Fitting a minibinder to a Streptomyces HEAT repeat protein

This site mixes nonpolar side chains, which favor burial, with acidic and basic ones, which need water or a polar partner. A binder has to cover the first kind without stranding the second. The target is a HEAT repeat domain-containing protein from an unclassified Streptomyces, possibly just one domain of it, and the binder has 63 residues and two helices. All structures and binding outcomes here are predicted by computation, and none is measured.

Target: MIVIHRPAEGDEERFDARKIKTSEAQIVSRTTDMSWAQVKAGLLDGDPEAMRAIAWVIKKRTEPTLRYGDFDPEVEELVSRFDAREVADFCEQISKAPGTEEEIDAAYDEAARHAADPEAAAEYIAKFREGGPKEPASSKSKTSKSGS

Starting binder: DESLLQMPKRVGQAFVDGAKAALDDYIKNGDGDPDKLKALKDYYQAAQDFATSLVNFFKANAV

Folding the sequences together gives this model.
Amino acid sequence: MIVIHRPAEGDEERFDARKIKTSEAQIVSRTTDMSWAQVKAGLLDGDPEAMRAIAWVIKKRTEPTLRYGDFDPEVEELVSRFDAREVADFCEQISKAPGTEEEIDAAYDEAARHAADPEAAAEYIAKFREGGPKEPASSKSKTSKSGS
Amino acid sequence: DESLLQMPKRVGQAFVDGAKAALDDYIKNGDGDPDKLKALKDYYQAAQDFATSLVNFFKANAV
Repeated sequence: MIVIHRPAEGDEERFDARKIKTSEAQIVSRTTDMSWAQVKAGLLDGDPEAMRAIAWVIKKRTEPTLRYGDFDPEVEELVSRFDAREVADFCEQISKAPGTEEEIDAAYDEAARHAADPEAAAEYIAKFREGGPKEPASSKSKTSKSGS
Repeated sequence: DESLLQMPKRVGQAFVDGAKAALDDYIKNGDGDPDKLKALKDYYQAAQDFATSLVNFFKANAV
């Protein structure tokens, strides 16, 4: 999951929760009084305290004196989004869905809208949907066209 | 604005609602074929199972 901080002024910052070190997870848990499992569930649920703590512990990598009390963004400034692996995992689940083509299209579109990088997600989804292994009579065929 | 958990729940529910609507339409307007009715009930069950699986997958595998 990616935590995105969008301040009212200045550039947005992105924090990759998948790249949290074990020591950083311990600091977050002690600071929030949440287990690491509760912090991860909080990111999925959009819990402001979980998102704040992840953003803060990563910011400390370059700002070691930053205190938790001094990093207090507005709730509306924080959002969690899917990373590329979570988009891929969602595509795998949707590929198994019972539904109409319209329902399936809408589901993939929702995955892209909730991605940290919606354009990259849409590109991945297009390739995923197009590029399932073509079951070829051609796997028995002596030739597929080599340049294809 | 939607939480990352609410999105899979809503997506799963859309599949369930679509399957339920197809079943209800056949019950009201269909020809009463027991094989078609069975197939639509099985399809509705599959949609419910998928919706549950989708949410549980994200709970177990996120981050």

In the starting model, the binder's L4 and L5 form backbone hydrogen bonds with target L44. Further along the first helix, M7, R10, V11 and F15 reach a surface running from target F82 past E110 to P98. The second helix lays F50, L54, F57 and F58 along the target stretch from F82 to P98. Each design below mutates the best design so far and is compared with it.

The first design combines R10A and F57K. Binder R10 makes a salt bridge with target E110, and F57 rests against target D89 and Q93. The pair is predicted to be deleterious and is discarded. A10 has no lasting contact, while K57 keeps Q93 but sits near the like charge of target K96. The lost bridge, the repulsion or both could be responsible.

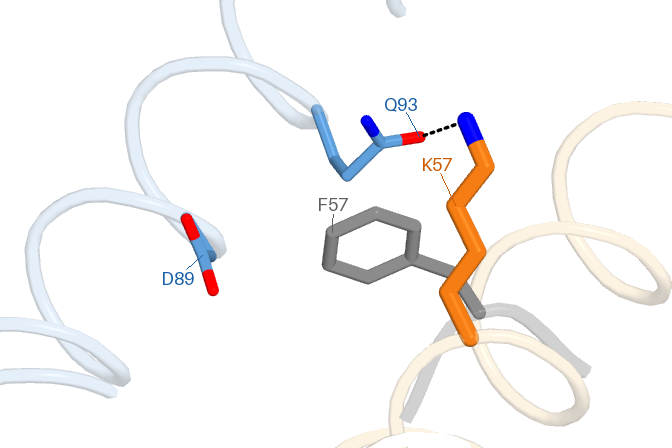
F57K near target D89 and Q93, with the old side chain in gray, the new one in orange and target residues in blue. The close-ups each come from a single predicted structure, whose polar contacts are dashed; only those that persist from model to model count as bonds in the text.

Next come Q48K, D49N and A62P. Binder Q48 and D49 make no stable contact with the target, and A62 touches target L44. The predicted effect is neutral, so the starting binder stays. K48 and N49 remain out of contact and P62 shifts to target K40, apparently an even trade.

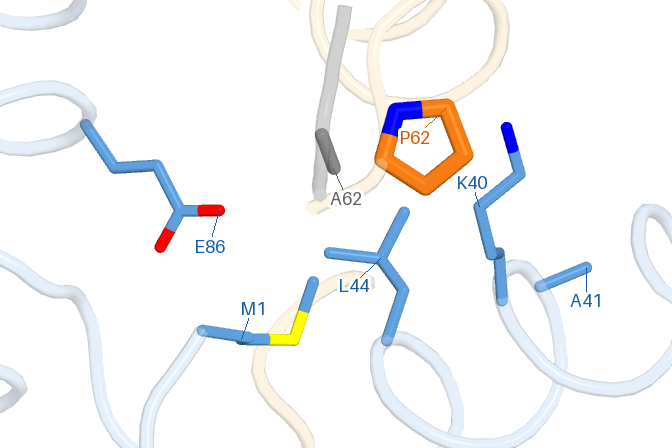
A62P near target K40, A41 and L44.

A62P appears again with Y43F and L54F. Binder Y43 lies on target P98 and hydrogen bonds to the backbone of G99, L54 touches target F90 and Q93, and A62 meets L44. This set is expected to enhance affinity and becomes the best design so far. F43 gives up the hydrogen bond but packs against P98 and G99, F54 adds target I94, and P62 again meets K40. Binder F50 exchanges I94 for K96. Fuller nonpolar packing may help, though no single mutation can take the credit.

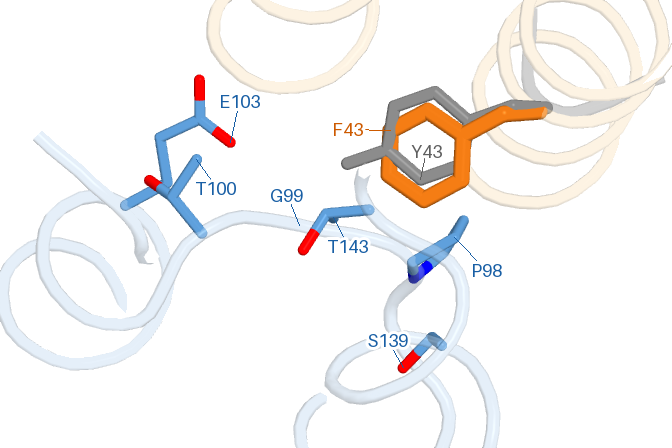
Y43F beside target P98, G99 and T100.

L4T and F50Y are then tried together. Binder L4 nestles among target M1, L44, S80, R81, F82 and H114, while F50 covers target Q93, K96, A97 and P98. Predicted affinity falls sharply, and the design is dropped. The model finds no reliable placement for the binder, so new contacts cannot be read. Both mutations bring a hydroxyl into a packed position, where shedding water could be costly.

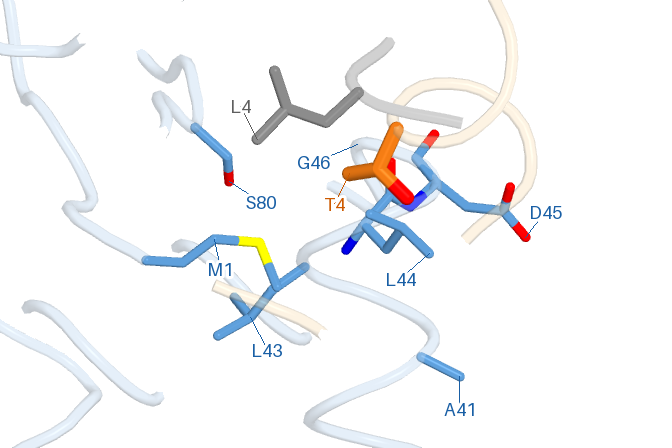
L4T, laid onto the earlier design's pose, near target M1, L44 and S80.

Another design pairs F15M with V63D. Binder F15 spans target A97, P98, G99, E103, I104 and A107, and the terminal V63 touches target M1. The combination is predicted to be strongly deleterious and is not kept. M15 retains only A97 and E103, and D63 loses steady contact; a new salt bridge from binder D1 to target R81 does not compensate. The cost could lie in thinner packing at 15 or in extra negative charge at the chain end.

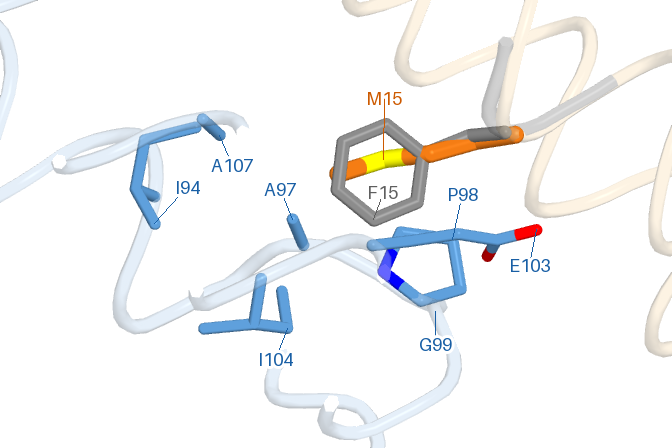
F15M among target A97, P98, E103 and I104.

R10N, G18F and F57L follow. Binder R10 pairs with target E110 while lying near R113, G18 grazes target E103, and F57 lies on D89 and Q93. A large reduction in affinity is expected, so all three are set aside. N10 engages nothing consistently, F18 reaches target T100 and E103, and L57 keeps the old partners. The missing salt bridge is one suspect, and a bulky ring in place of glycine is another.

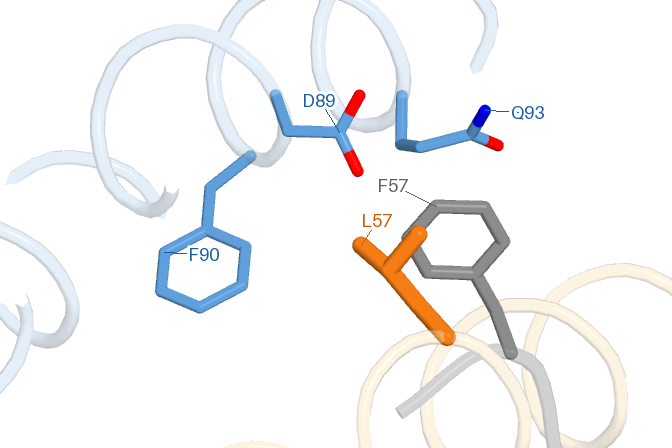
F57L beside target D89, F90 and Q93.

V63Y alone changes the binder's last residue, which touches target M1. It is predicted to be neutral and is not adopted. The tyrosine spreads over target M1, A17, R18, K40 and E86, while binder F43 slips off G99. More contact need not mean more predicted affinity, perhaps because a mobile chain end gains little from a largely charged surface.

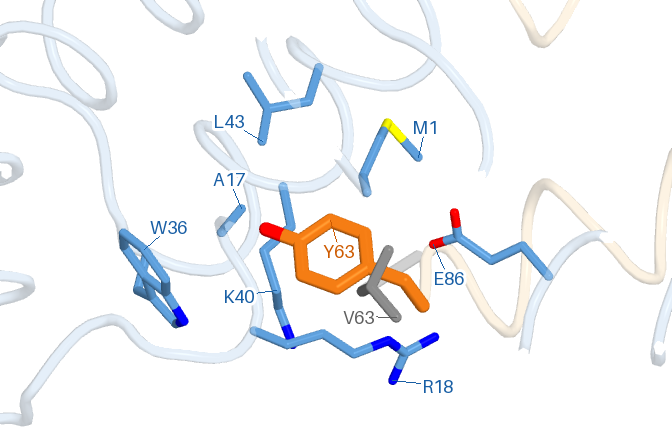
V63Y near target M1, A17, R18, K40 and E86.

The next set is R10E, F54L and V63A. These remove the binder's salt bridge to target E110, its ring against F90, Q93 and I94, and its valine against M1. The prediction is strongly deleterious, and the set is rejected. No dependable bound arrangement emerges. Placing a glutamate opposite E110 would turn attraction into repulsion, a plausible cause, although two side chains also shrink.

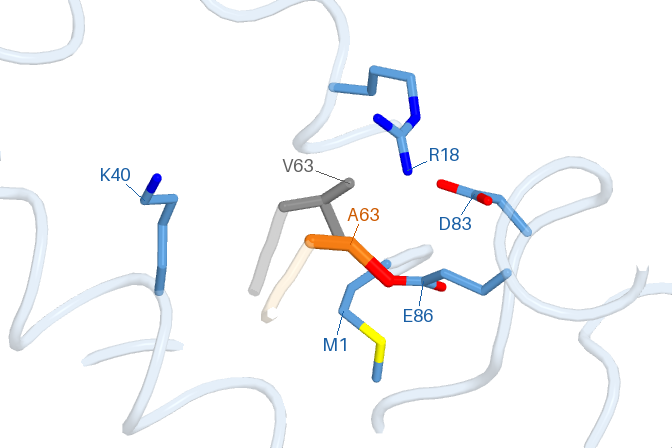
V63A near target M1, R18 and K40.

I27K and N56D alter a residue in each binder helix, neither in regular contact with the target. Together they are predicted to be beneficial and are carried forward. K27 and D56 also stay clear of the target, and binder F43 loses its contact with G99, so the contacts do not explain the gain. An effect on the binder's own fold is possible.

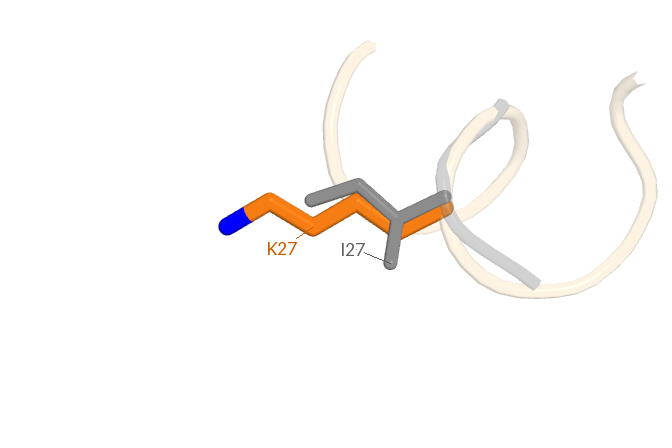
I27K, with no target residue close enough to be drawn.

F57H replaces the binder ring that lies on target D89 and Q93. Predicted affinity is essentially unchanged, and phenylalanine stays. Histidine keeps both partners and adds a hydrogen bond to D89, while binder F58 loses target F82. This polar part of the site seems to accept a polar ring about as readily as a nonpolar one.

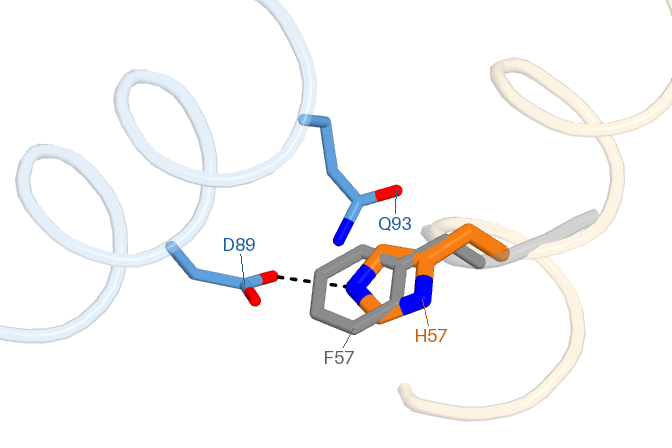
F57H beside target D89 and Q93.

R10Y and V11F put aromatic rings at neighboring binder positions. R10 bridges to target E110, and V11 fits against target A107 and E110. The pair is expected to reduce affinity greatly and is abandoned. The model cannot settle on a bound position. Tyrosine cannot supply arginine's charge, and phenylalanine may be too large for the space that valine fills.

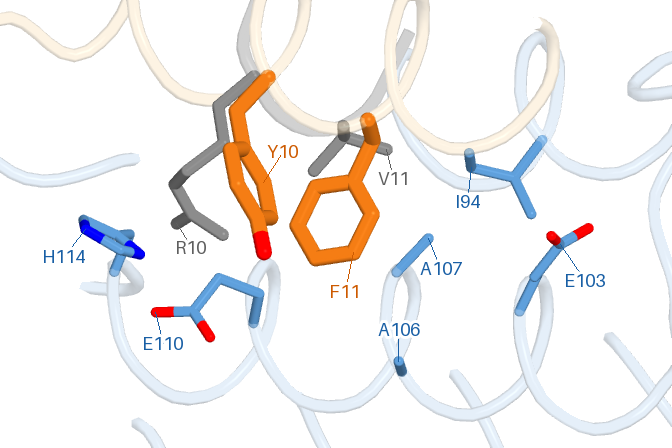
V11F and R10Y near target A107, E110 and H114.

P8I changes a proline in the binder's first helix that has no persistent target contact. This mutation is predicted to be beneficial and joins the best design so far. I8 packs against target F82; binder S3 also gains a hydrogen bond to target D45, and F58 reaches D89. The new nonpolar contact may help, as may replacing proline, which restricts the backbone and lacks the amide hydrogen used in helical bonding.

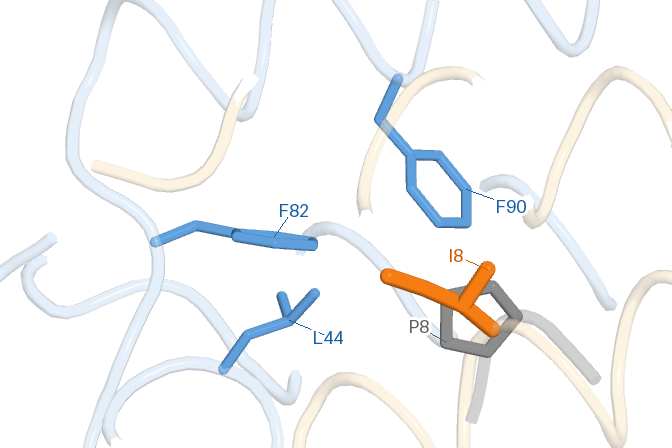
P8I near target L44, F82 and F90.

I8T then replaces that isoleucine, which rests on target F82, with a smaller and more polar residue. The change is neutral in the prediction, and I8 is retained. Threonine only brushes F82 and F90. Since looser packing costs so little, the earlier gain may owe more to removing proline than to touching F82.

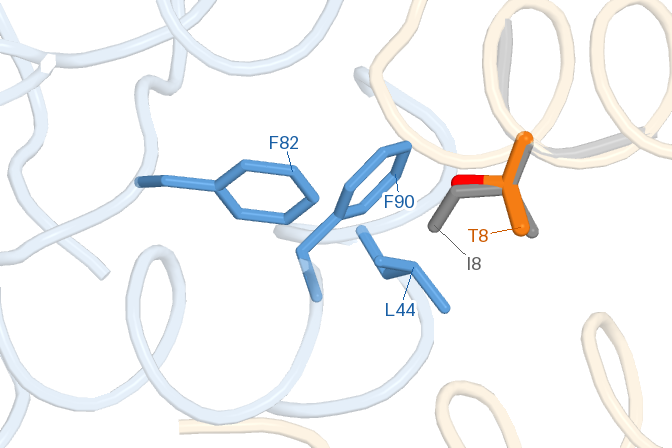
I8T near target L44, F82 and F90.

F15M returns by itself, replacing the binder ring that spans target A97 to G99, E103, I104 and A107. It is predicted to be neutral, so F15 stays. Methionine again touches only A97 and E103, and binder F50 loses K96, yet a flexible nonpolar chain appears sufficient. This shifts suspicion for the earlier loss toward V63D or the combination, although the surrounding design has since changed.

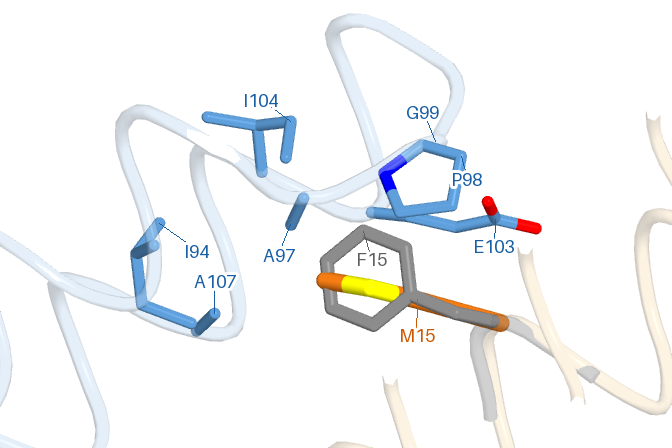
F15M beside target A97, E103, I104 and A107.

F43Y, Q48K and F54L come next. Binder F43 touches target P98, Q48 has no regular partner, and F54 meets target F90, Q93 and I94. Affinity is expected to stay about the same, and the set is not adopted. Y43 recovers its hydrogen bond to the G99 backbone, K48 stays out of contact, and L54 keeps only Q93. Binder F50 takes over I94, F58 gains target L44 and E2 bonds to target H114, while S3 loses its bond to D45. These shifts may roughly cancel.

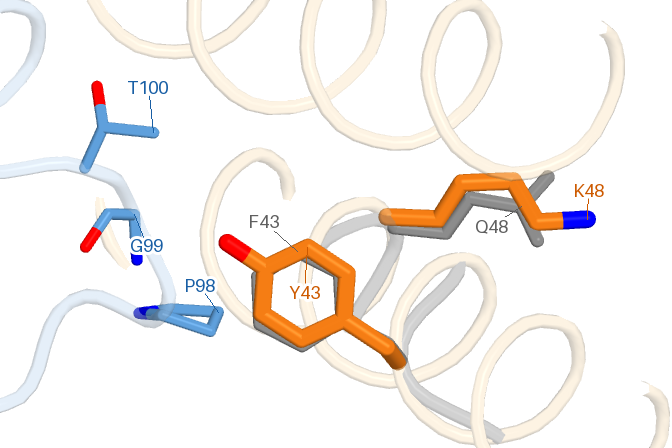
F43Y and Q48K, with target P98, G99 and T100.

Another design brings together L4I, M7N and F57A. Binder L4 sits in its pocket by target L44 and F82, M7 lies on target F82, F90, E110 and H114, and F57 covers D89 and Q93. The trio is predicted to be deleterious and is dropped. I4 keeps its backbone bond and its neighbors except S80. N7 hydrogen bonds to E110 and H114 but leaves both target phenylalanines, and A57 scarcely reaches Q93. The new polar bonds probably fail to repay the lost packing, though the three effects cannot be separated.

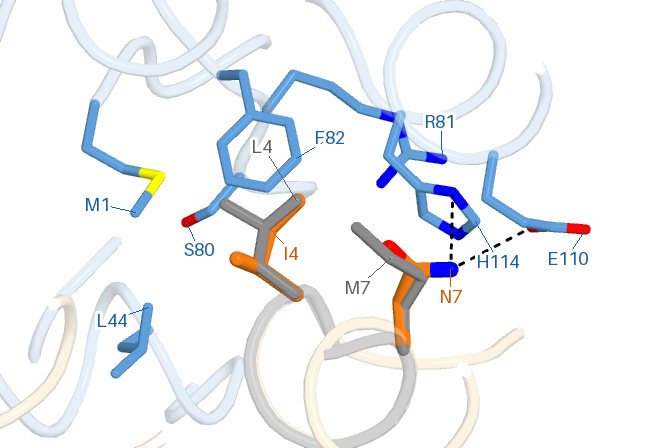
L4I and M7N near target L44, F82, E110 and H114.

L5H is paired with F50I. Binder L5 bonds to the backbone of target L44 and touches L44 and D45, while F50 covers target Q93, K96, A97 and P98. The expected result is reduced affinity, and neither mutation is kept. H5 preserves its contacts and adds a hydrogen bond to D45, but binder S3 loses its own bond there, and V63 loses one to target R18. I50 no longer reaches Q93. A branched side chain may cover this surface less well than a ring, though H5 could share the blame.

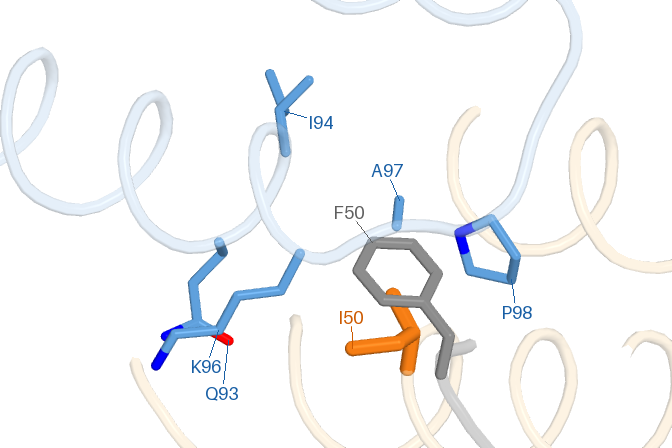
F50I beside target Q93, K96, A97 and P98.

K59L replaces a binder lysine that only skims target L44. The prediction is neutral, and the lysine remains. Leucine makes equally slight contact, so the position is probably too distant for a nonpolar side chain to pay off.

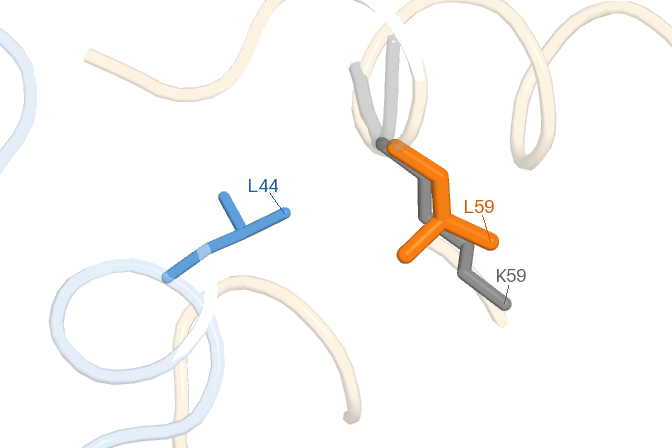
K59L near target L44.

F43Y and F54L are also tried without Q48K, changing the binder rings that touch target P98 and target F90, Q93 and I94. No appreciable change in affinity is predicted, and both phenylalanines stay. As before, Y43 bonds to the G99 backbone, L54 holds only Q93, and F50 picks up I94. The two pairings look interchangeable in this background, so the early gain cannot confidently be assigned to these rings.

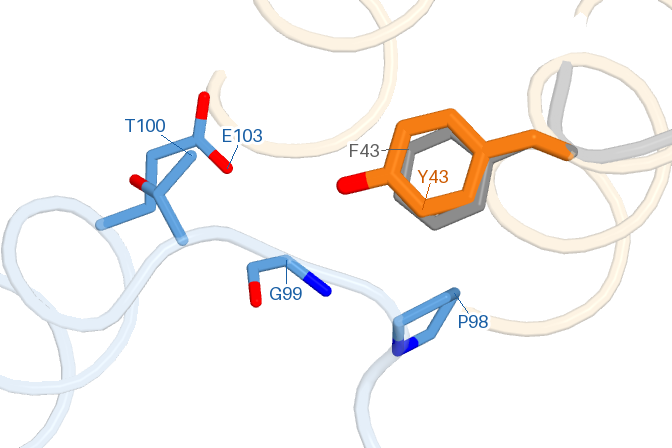
F43Y beside target P98, G99 and T100.

The best design overall carries P8I, I27K, Y43F, L54F, N56D and A62P. Its interface is modelled with confidence, and its predicted binding is far better than that of the starting binder.

Final binder: DESLLQMIKRVGQAFVDGAKAALDDYKKNGDGDPDKLKALKDFYQAAQDFATSFVDFFKANPV

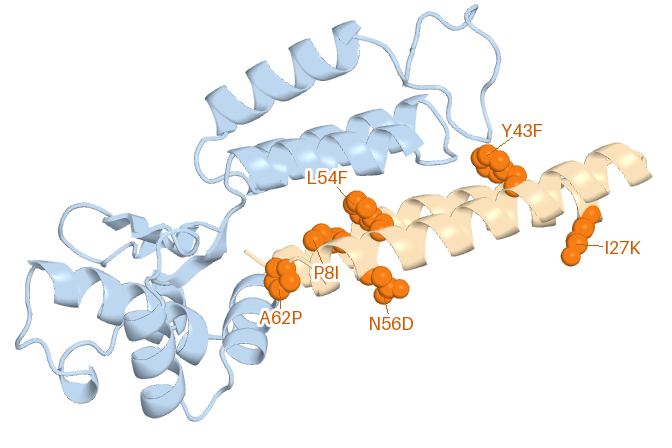
The final complex, with the target in pale blue, the binder in pale orange and the side chains that differ from the start as orange spheres.

For this target, the predictions favor a nonpolar core with one well-placed positive charge. Binder L4 and L5 hold the backbone of target L44, M7 and F58 cover target F82 and F90, a compact V11 meets A107, and F50 lies across Q93 to P98. R10 supplies the charge opposite target E110. Every design that replaces it fares worse in the predictions, as does every design that alters L4, L5, M7, V11 or F50, although each of these carries other mutations too.

Elsewhere the predictions allow more choice: isoleucine or threonine at binder position 8, phenylalanine or methionine at 15, phenylalanine or histidine at 57, and either F43 with F54 or Y43 with L54. They also favor K27 with D56, away from the interface. They argue against proline at 8 and, more tentatively, against an acid at 10 or 63, a bulky ring at 11 or 18, and polar residues in the packed core. Extra contact at the binder's C-terminal edge brings no predicted gain by itself.